The target is a lipoprotein from the bacterial family Yersiniaceae, and the chain used here may be a single domain of it.

Target sequence: MKSHLPFIVSGLLAMSSSVFAMSLNYQEVGYNIEARGARAVVAELEKSGQLPAVENNIKMGDDNWIALAPKLVSAGNVKFTEGVKSALSSALIYNPAAVLKAVSGSKTLTLSDVCTAPIDAKDSEAKTNFQQRASRTLLTIKNSDMAGPRDSCLAELKKLL

The starting binder is a helical minibinder of 84 residues: SAFEDLLRKLKKLYKKAKRLFKEGPGFNEESFQEKYQQVMYEQMRLFDEILDEDLSDDDLEIFAEAFEKIQEVFSMIREQMEQQ

The predicted pose of the binder on its target:
């Protein structure tokens, strides 16, 4: 995945707008969601072809993009929402604590949305392999506050077997 | 051993992430963002290698703790990209 857009930061105040691009900076995206709503921001990212880059940042286990995912889903873009859920599912392998934290604080995402196989795990062997890998990283979570969500996610993942 | 090889790769990844943080974005933000994404992709591949090994849960926890430190460096890099 690549981003070639220069960063132009719009001011916090007033009606200032960036002429040069929507920056793929998670703080700027989050600020713009708070200022203009998720629907408008996601539509702009879609028009500029940046939704796959957002999905990839989530998929890689980037904790700041993962934390933003519930707000991104609130835009109500059906295809993008499916992509974000799949990216969060993949991110269980790389940063399960961040995924569980984002879901537990969310009005728009549930454990069953993310504790399942990503879209690219297409056959039963791929789903089993994913289940085993995600379960191993989930079991590295030792924080007692996360034990409940962790164990619930492990139970959801067993449905893939 | 596979454990020692994976630890060596993890230490290299950590050093690469810290070097990128020290470098900062400068005037070529696109190039810096591409370097950051490449480092993150390397982390993802390293996780795949670690999970392909039949490591004990104790060994896996050692890697998980080290990856947590790398994520802290990534957070600082992302903050740099925002502040320019």

The site is largely helical. One side presents M60 next to the acidic D62 and D63, the middle presents I93 and Y94, and the other side is a helix bearing R133, R136, T137 and T140. The binder meets this surface with its second and third helices and the loop between them. All structures here are models, and every effect on binding is judged from a computer prediction of the interface, not from a measurement.

## Variant 1: Q43R

Q43, on the binder's second helix, has no consistent contact with the target. With arginine in its place, the variant comes out far ahead in the prediction.

R43 hydrogen bonds to the backbone of target Y94, probably because the longer side chain can reach an acceptor that glutamine does not engage. The binder also repositions: its Y41 meets target M60, D57 pairs with target R136, and Q71 hydrogen bonds to target D63. These contacts may share in the gain. The variant becomes the working design.

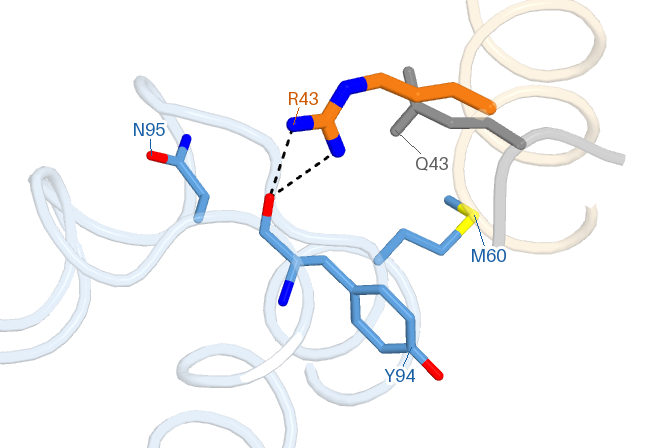
Q43R near target M60, Y94 and N95, with the old side chain in gray, the new one in orange and target residues in blue. Each close-up shows one of several predicted models, with close polar atoms joined by dashes; the text counts only contacts that most of the models share.

## Variant 2: Q71R

On the third helix, Q71 makes that new hydrogen bond to target D63. The change to arginine is predicted to be advantageous.

R71 lies against D63 and forms a salt bridge with it. A positive charge likely suits this acidic patch better than a neutral amide does. Q71R joins the working design.

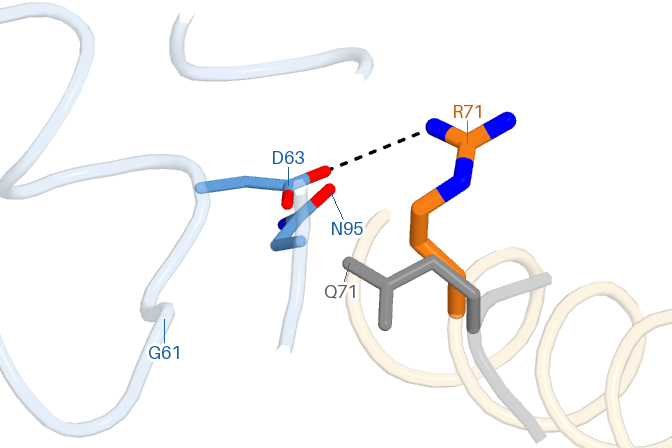
Q71R beside target G61, D63 and N95.

## Variant 3: M40S

M40, on the second helix, rests against target D62. Serine here is predicted to be severely damaging.

S40 only grazes D62, and the binder settles differently. R43 leaves the backbone of target Y94 for G61 and D63, while R71 trades its D63 salt bridge for a hydrogen bond to target T140. Methionine's bulk seems to hold the binder where both arginines meet their earlier partners. M40 stays.

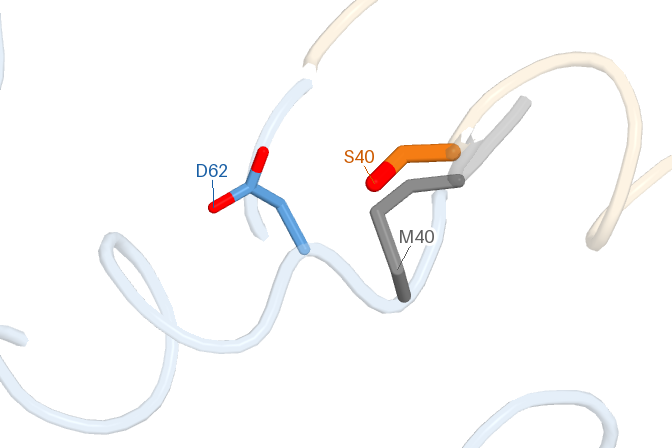
M40S and target D62, with the old binder overlaid on the new pose.

## Variant 4: Q33E+L60F

Q33, on the second helix, touches target N25, and L60, on the third, lies against target R136 and T140. Together the changes come out ahead in the prediction.

E33 merely brushes target S23 and L24, while F60 keeps both of leucine's partners. Elsewhere, binder M40 gains contact with target M60, and binder L51 and the S56 backbone engage R136. An aromatic ring may offer arginine a broader surface, but neither change is tested alone, so the credit cannot be divided. Both are carried forward.

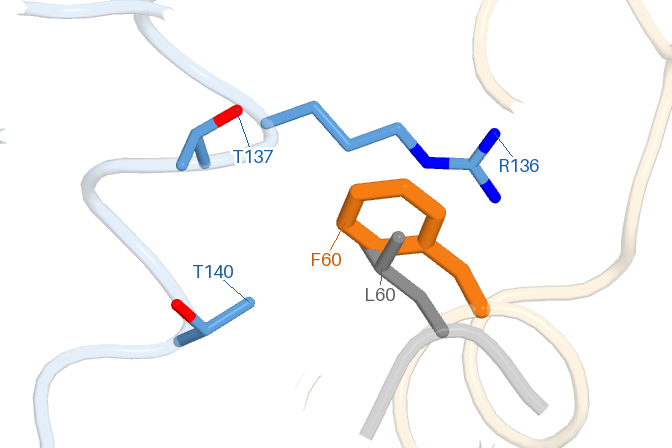
L60F against target R136, T137 and T140.

## Variant 5: L55I

L55, in the loop between the second and third helices, hydrogen bonds through its backbone to target R136. Isoleucine is predicted to be tolerated, with no clear gain.

The same bond forms with I55, as is reasonable for a main-chain contact and so similar a side chain. The working design keeps L55.

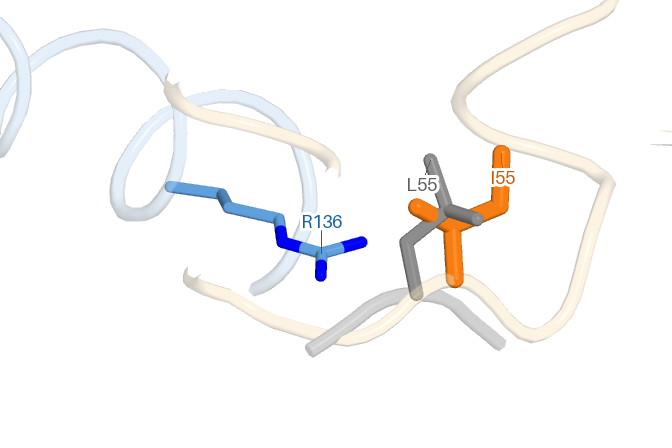
L55I next to target R136.

## Variant 6: Y36W+R78K

Both binder residues engage target D62: Y36 by a hydrogen bond from the second helix, and R78 by a salt bridge from the third. The variant falls behind in the prediction.

W36, lacking the hydroxyl, hardly reaches D62, and the shorter K78 hydrogen bonds to target N64 instead. Depriving D62 of both polar partners is the likely cost, although either change could dominate. Neither is kept.

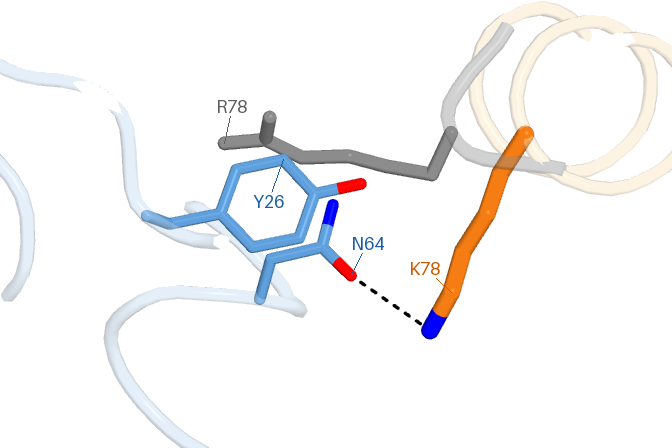
R78K near target Y26 and N64, with the old binder superimposed on the new pose.

## Variant 7: M44S

From the second helix, M44 spans target M60 and Y94. The prediction finds serine damaging.

S44 still touches Y94 but no longer reaches M60, and a new contact between binder E61 and target T140 does not compensate. A small polar residue probably leaves this hydrophobic patch poorly filled. M44 is retained.

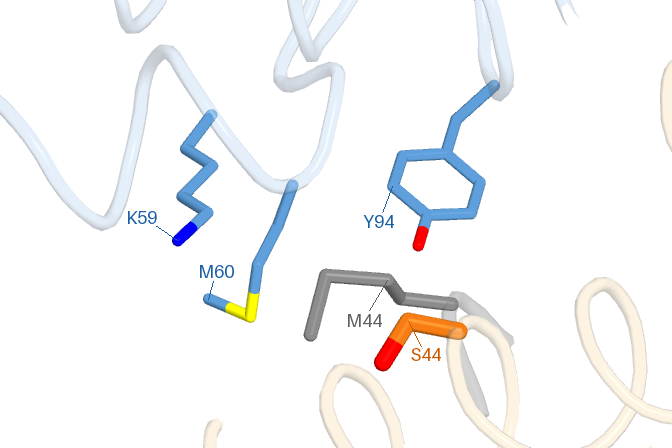
M44S among target K59, M60 and Y94.

## Variant 8: E33Y

Binder E33 has only glancing contact with target S23 and L24. With tyrosine, the prediction comes out about level.

Y33 lies along target L24, N25 and Y26, and hydrogen bonds to W65 and the L24 backbone, while binder L51 loses touch with target R136. That loss may offset the gains, or this edge of the site may contribute little. Added contacts need not improve a design, and E33 remains.

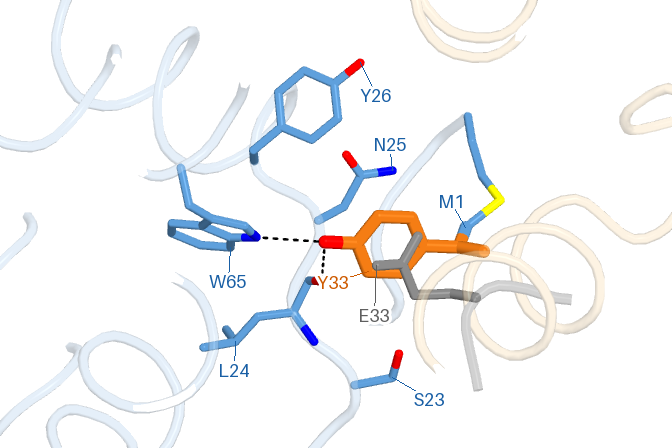
E33Y with target M1, S23, L24, N25, Y26 and W65.

## Variant 9: L10I

L10 belongs to the binder's first helix and has no lasting contact with the target. The change is predicted to be neutral.

I10 is likewise out of contact, and although binder E61 now touches target T140, a conservative swap away from the interface has little evident means of helping. It is not adopted.

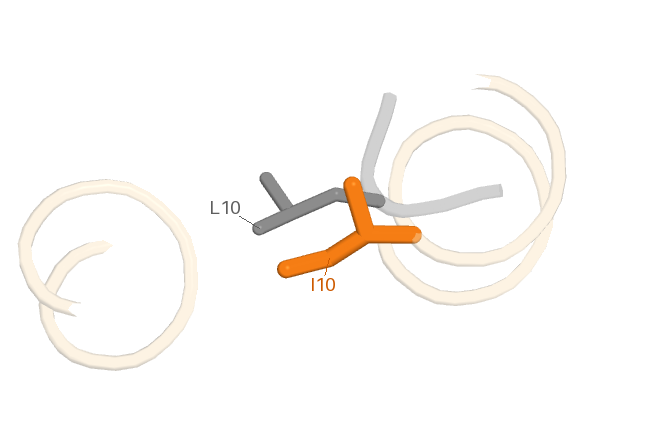
L10I, with no target residue close enough to draw.

## Variant 10: F47P

F47, within the second helix, sits against target Y94 and T137. The proline variant comes out behind in the prediction.

P47 touches the same residues, but the binder moves. Its R43 and D48 lose their hydrogen bonds to target Y94, and Y36 loses its bond to target D62, despite new contacts around target L139 and T140. Proline removes a large ring and cannot donate a helical backbone hydrogen bond, and either effect could displace the neighboring side chains. F47 stays.

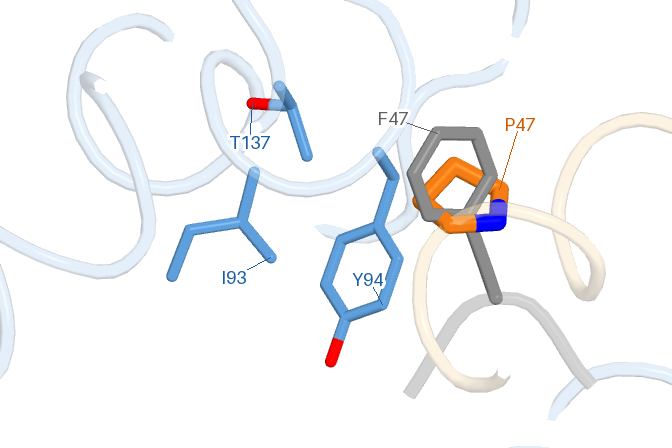
F47P near target I93, Y94 and T137.

## Variant 11: A64Q

A64, on the third helix, touches target T140. Glutamine is predicted to be tolerated but no better.

Q64 keeps that contact without adding a hydrogen bond, and binder L51 parts from target R136. There appears to be room for a longer side chain but no reward for it, so alanine is kept.

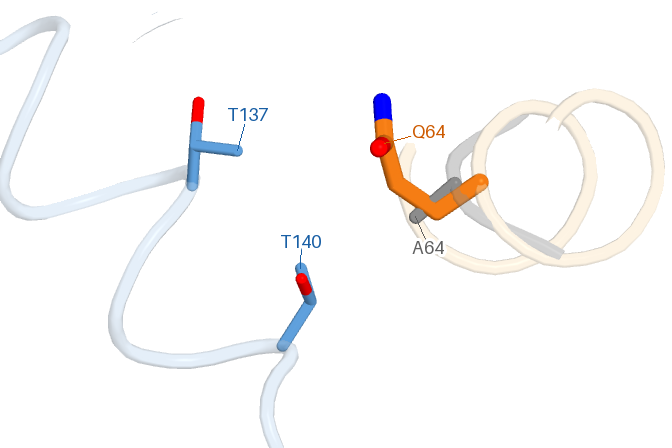
A64Q beside target T137 and T140.

## Variant 12: L51W+E61M

L51, on the second helix, lies against target R133 and R136, while E61, on the third, forms a salt bridge with target K142. The combination is predicted to be damaging.

W51 contacts target I93 and R133, and the uncharged M61 turns to T140. Binder D48 and D52 both lose their salt bridges to R133, and E82 leaves target Q27. Tryptophan may crowd R133, but the lost K142 pairing could matter as well. Both changes are dropped.

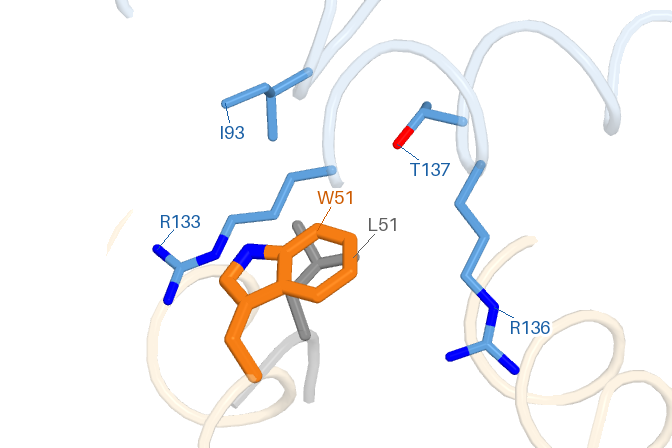
L51W among target I93, R133, R136 and T137.

## Variant 13: Y41R+E82A

Y41, on the second helix, touches target M60, and E82, near the end of the third, touches target Q27. The prediction is essentially unchanged.

R41 makes only faint contact with M60, while A82 still meets Q27. Both positions appear peripheral, unless opposing effects cancel. The working design is left as it is.

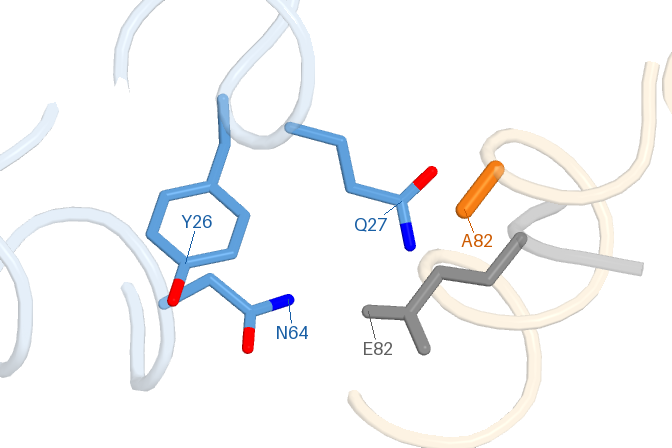
E82A near target Y26, Q27 and N64.

## Variant 14: D48M

D48, on the second helix, lies against target Y94, hydrogen bonds to it and forms a salt bridge with target R133. Methionine puts the variant far behind in the prediction.

M48 only skims target I93 and R133. The binder shifts, breaking its Y36 bond to target D62, its R43 bond to target Y94 and its R71 bridge to target D63. The carboxylate seems to fix the whole arrangement by holding two target side chains at once. D48 is kept.

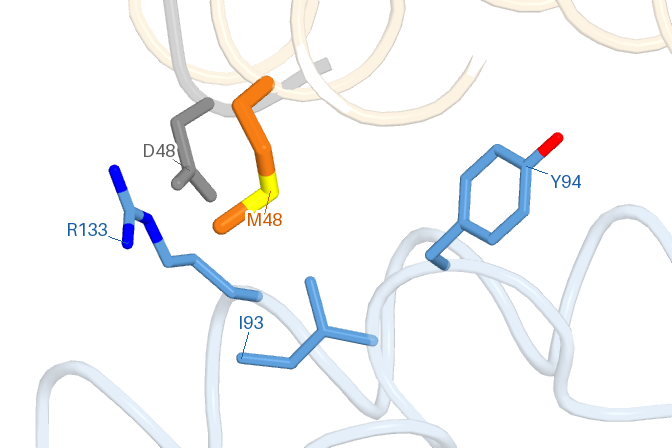
D48M facing target I93, Y94 and R133.

## Variant 15: D57L

At the start of the third helix, D57 forms a salt bridge with target R136. Leucine is predicted to be damaging.

L57 scarcely contacts R136, although binder F60 gains a contact with target T137. Leucine resembles aspartate in shape, so the missing charge is the likely cause. D57 remains.

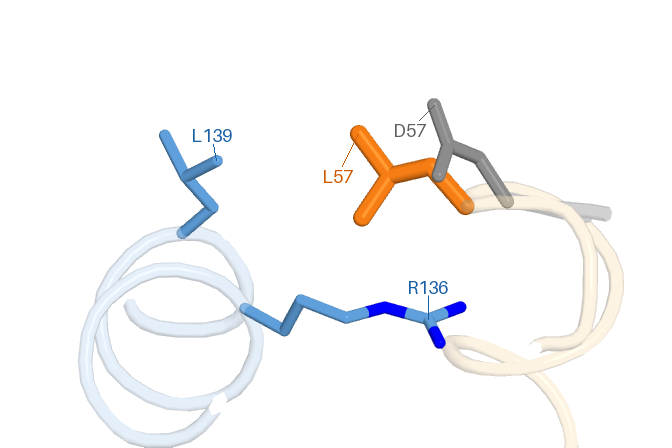
D57L near target R136 and L139.

## Variant 16: D48Y

Binder D48, the link between target Y94 and R133, now becomes tyrosine. This variant comes out far behind in the prediction.

Y48 rests on target I93 and makes neither of aspartate's polar interactions. The binder again moves, losing the hydrogen bonds from Y36 and R43 and the contact of M40 with target M60. Since methionine and tyrosine both fare badly, the position probably needs a compact, negatively charged group. The change is discarded.

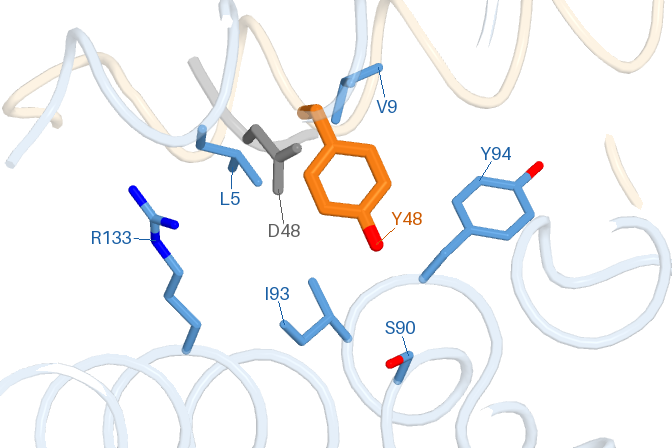
D48Y with target L5, V9, S90, I93, Y94 and R133.

## The final design

The best design overall is variant 4, which carries Q33E+Q43R+L60F+Q71R. It comes out far ahead of the start in the prediction, and its interface is modelled with confidence.

Final sequence: SAFEDLLRKLKKLYKKAKRLFKEGPGFNEESFEEKYQQVMYERMRLFDEILDEDLSDDDFEIFAEAFEKIREVFSMIREQMEQQ

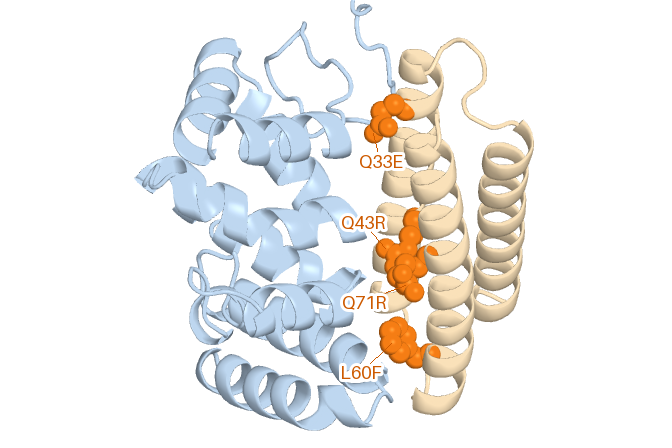
The final complex, with the target in pale blue, the binder in pale orange and the side chains that differ from the start as orange spheres.

## What this target wants

The predictions favor a hydrophobic center with well-placed charges around it. Binder M40, M44 and F47 provide bulk across target M60, D62, Y94 and T137. D48 links target Y94 to R133, and R43 reaches the Y94 backbone.

On the acidic side, the models favor hydrogen-bond donors and positive charge: R71 for target D63 and, on joint evidence only, Y36 and R78 for D62. On the basic side they favor carboxylates, most clearly D48 and D57 for target R133 and R136. D52 and E61 add further salt bridges, and L51 and F60 lie against the same target helix, though their individual contributions are not isolated.

The changes tried at binder positions 10, 41, 55, 64 and 82, and tyrosine at 33, make little predicted difference. The predictions argue against shrinking the central methionines to serine, placing proline in the second helix, and exchanging the aspartates at 48 and 57 for larger uncharged residues.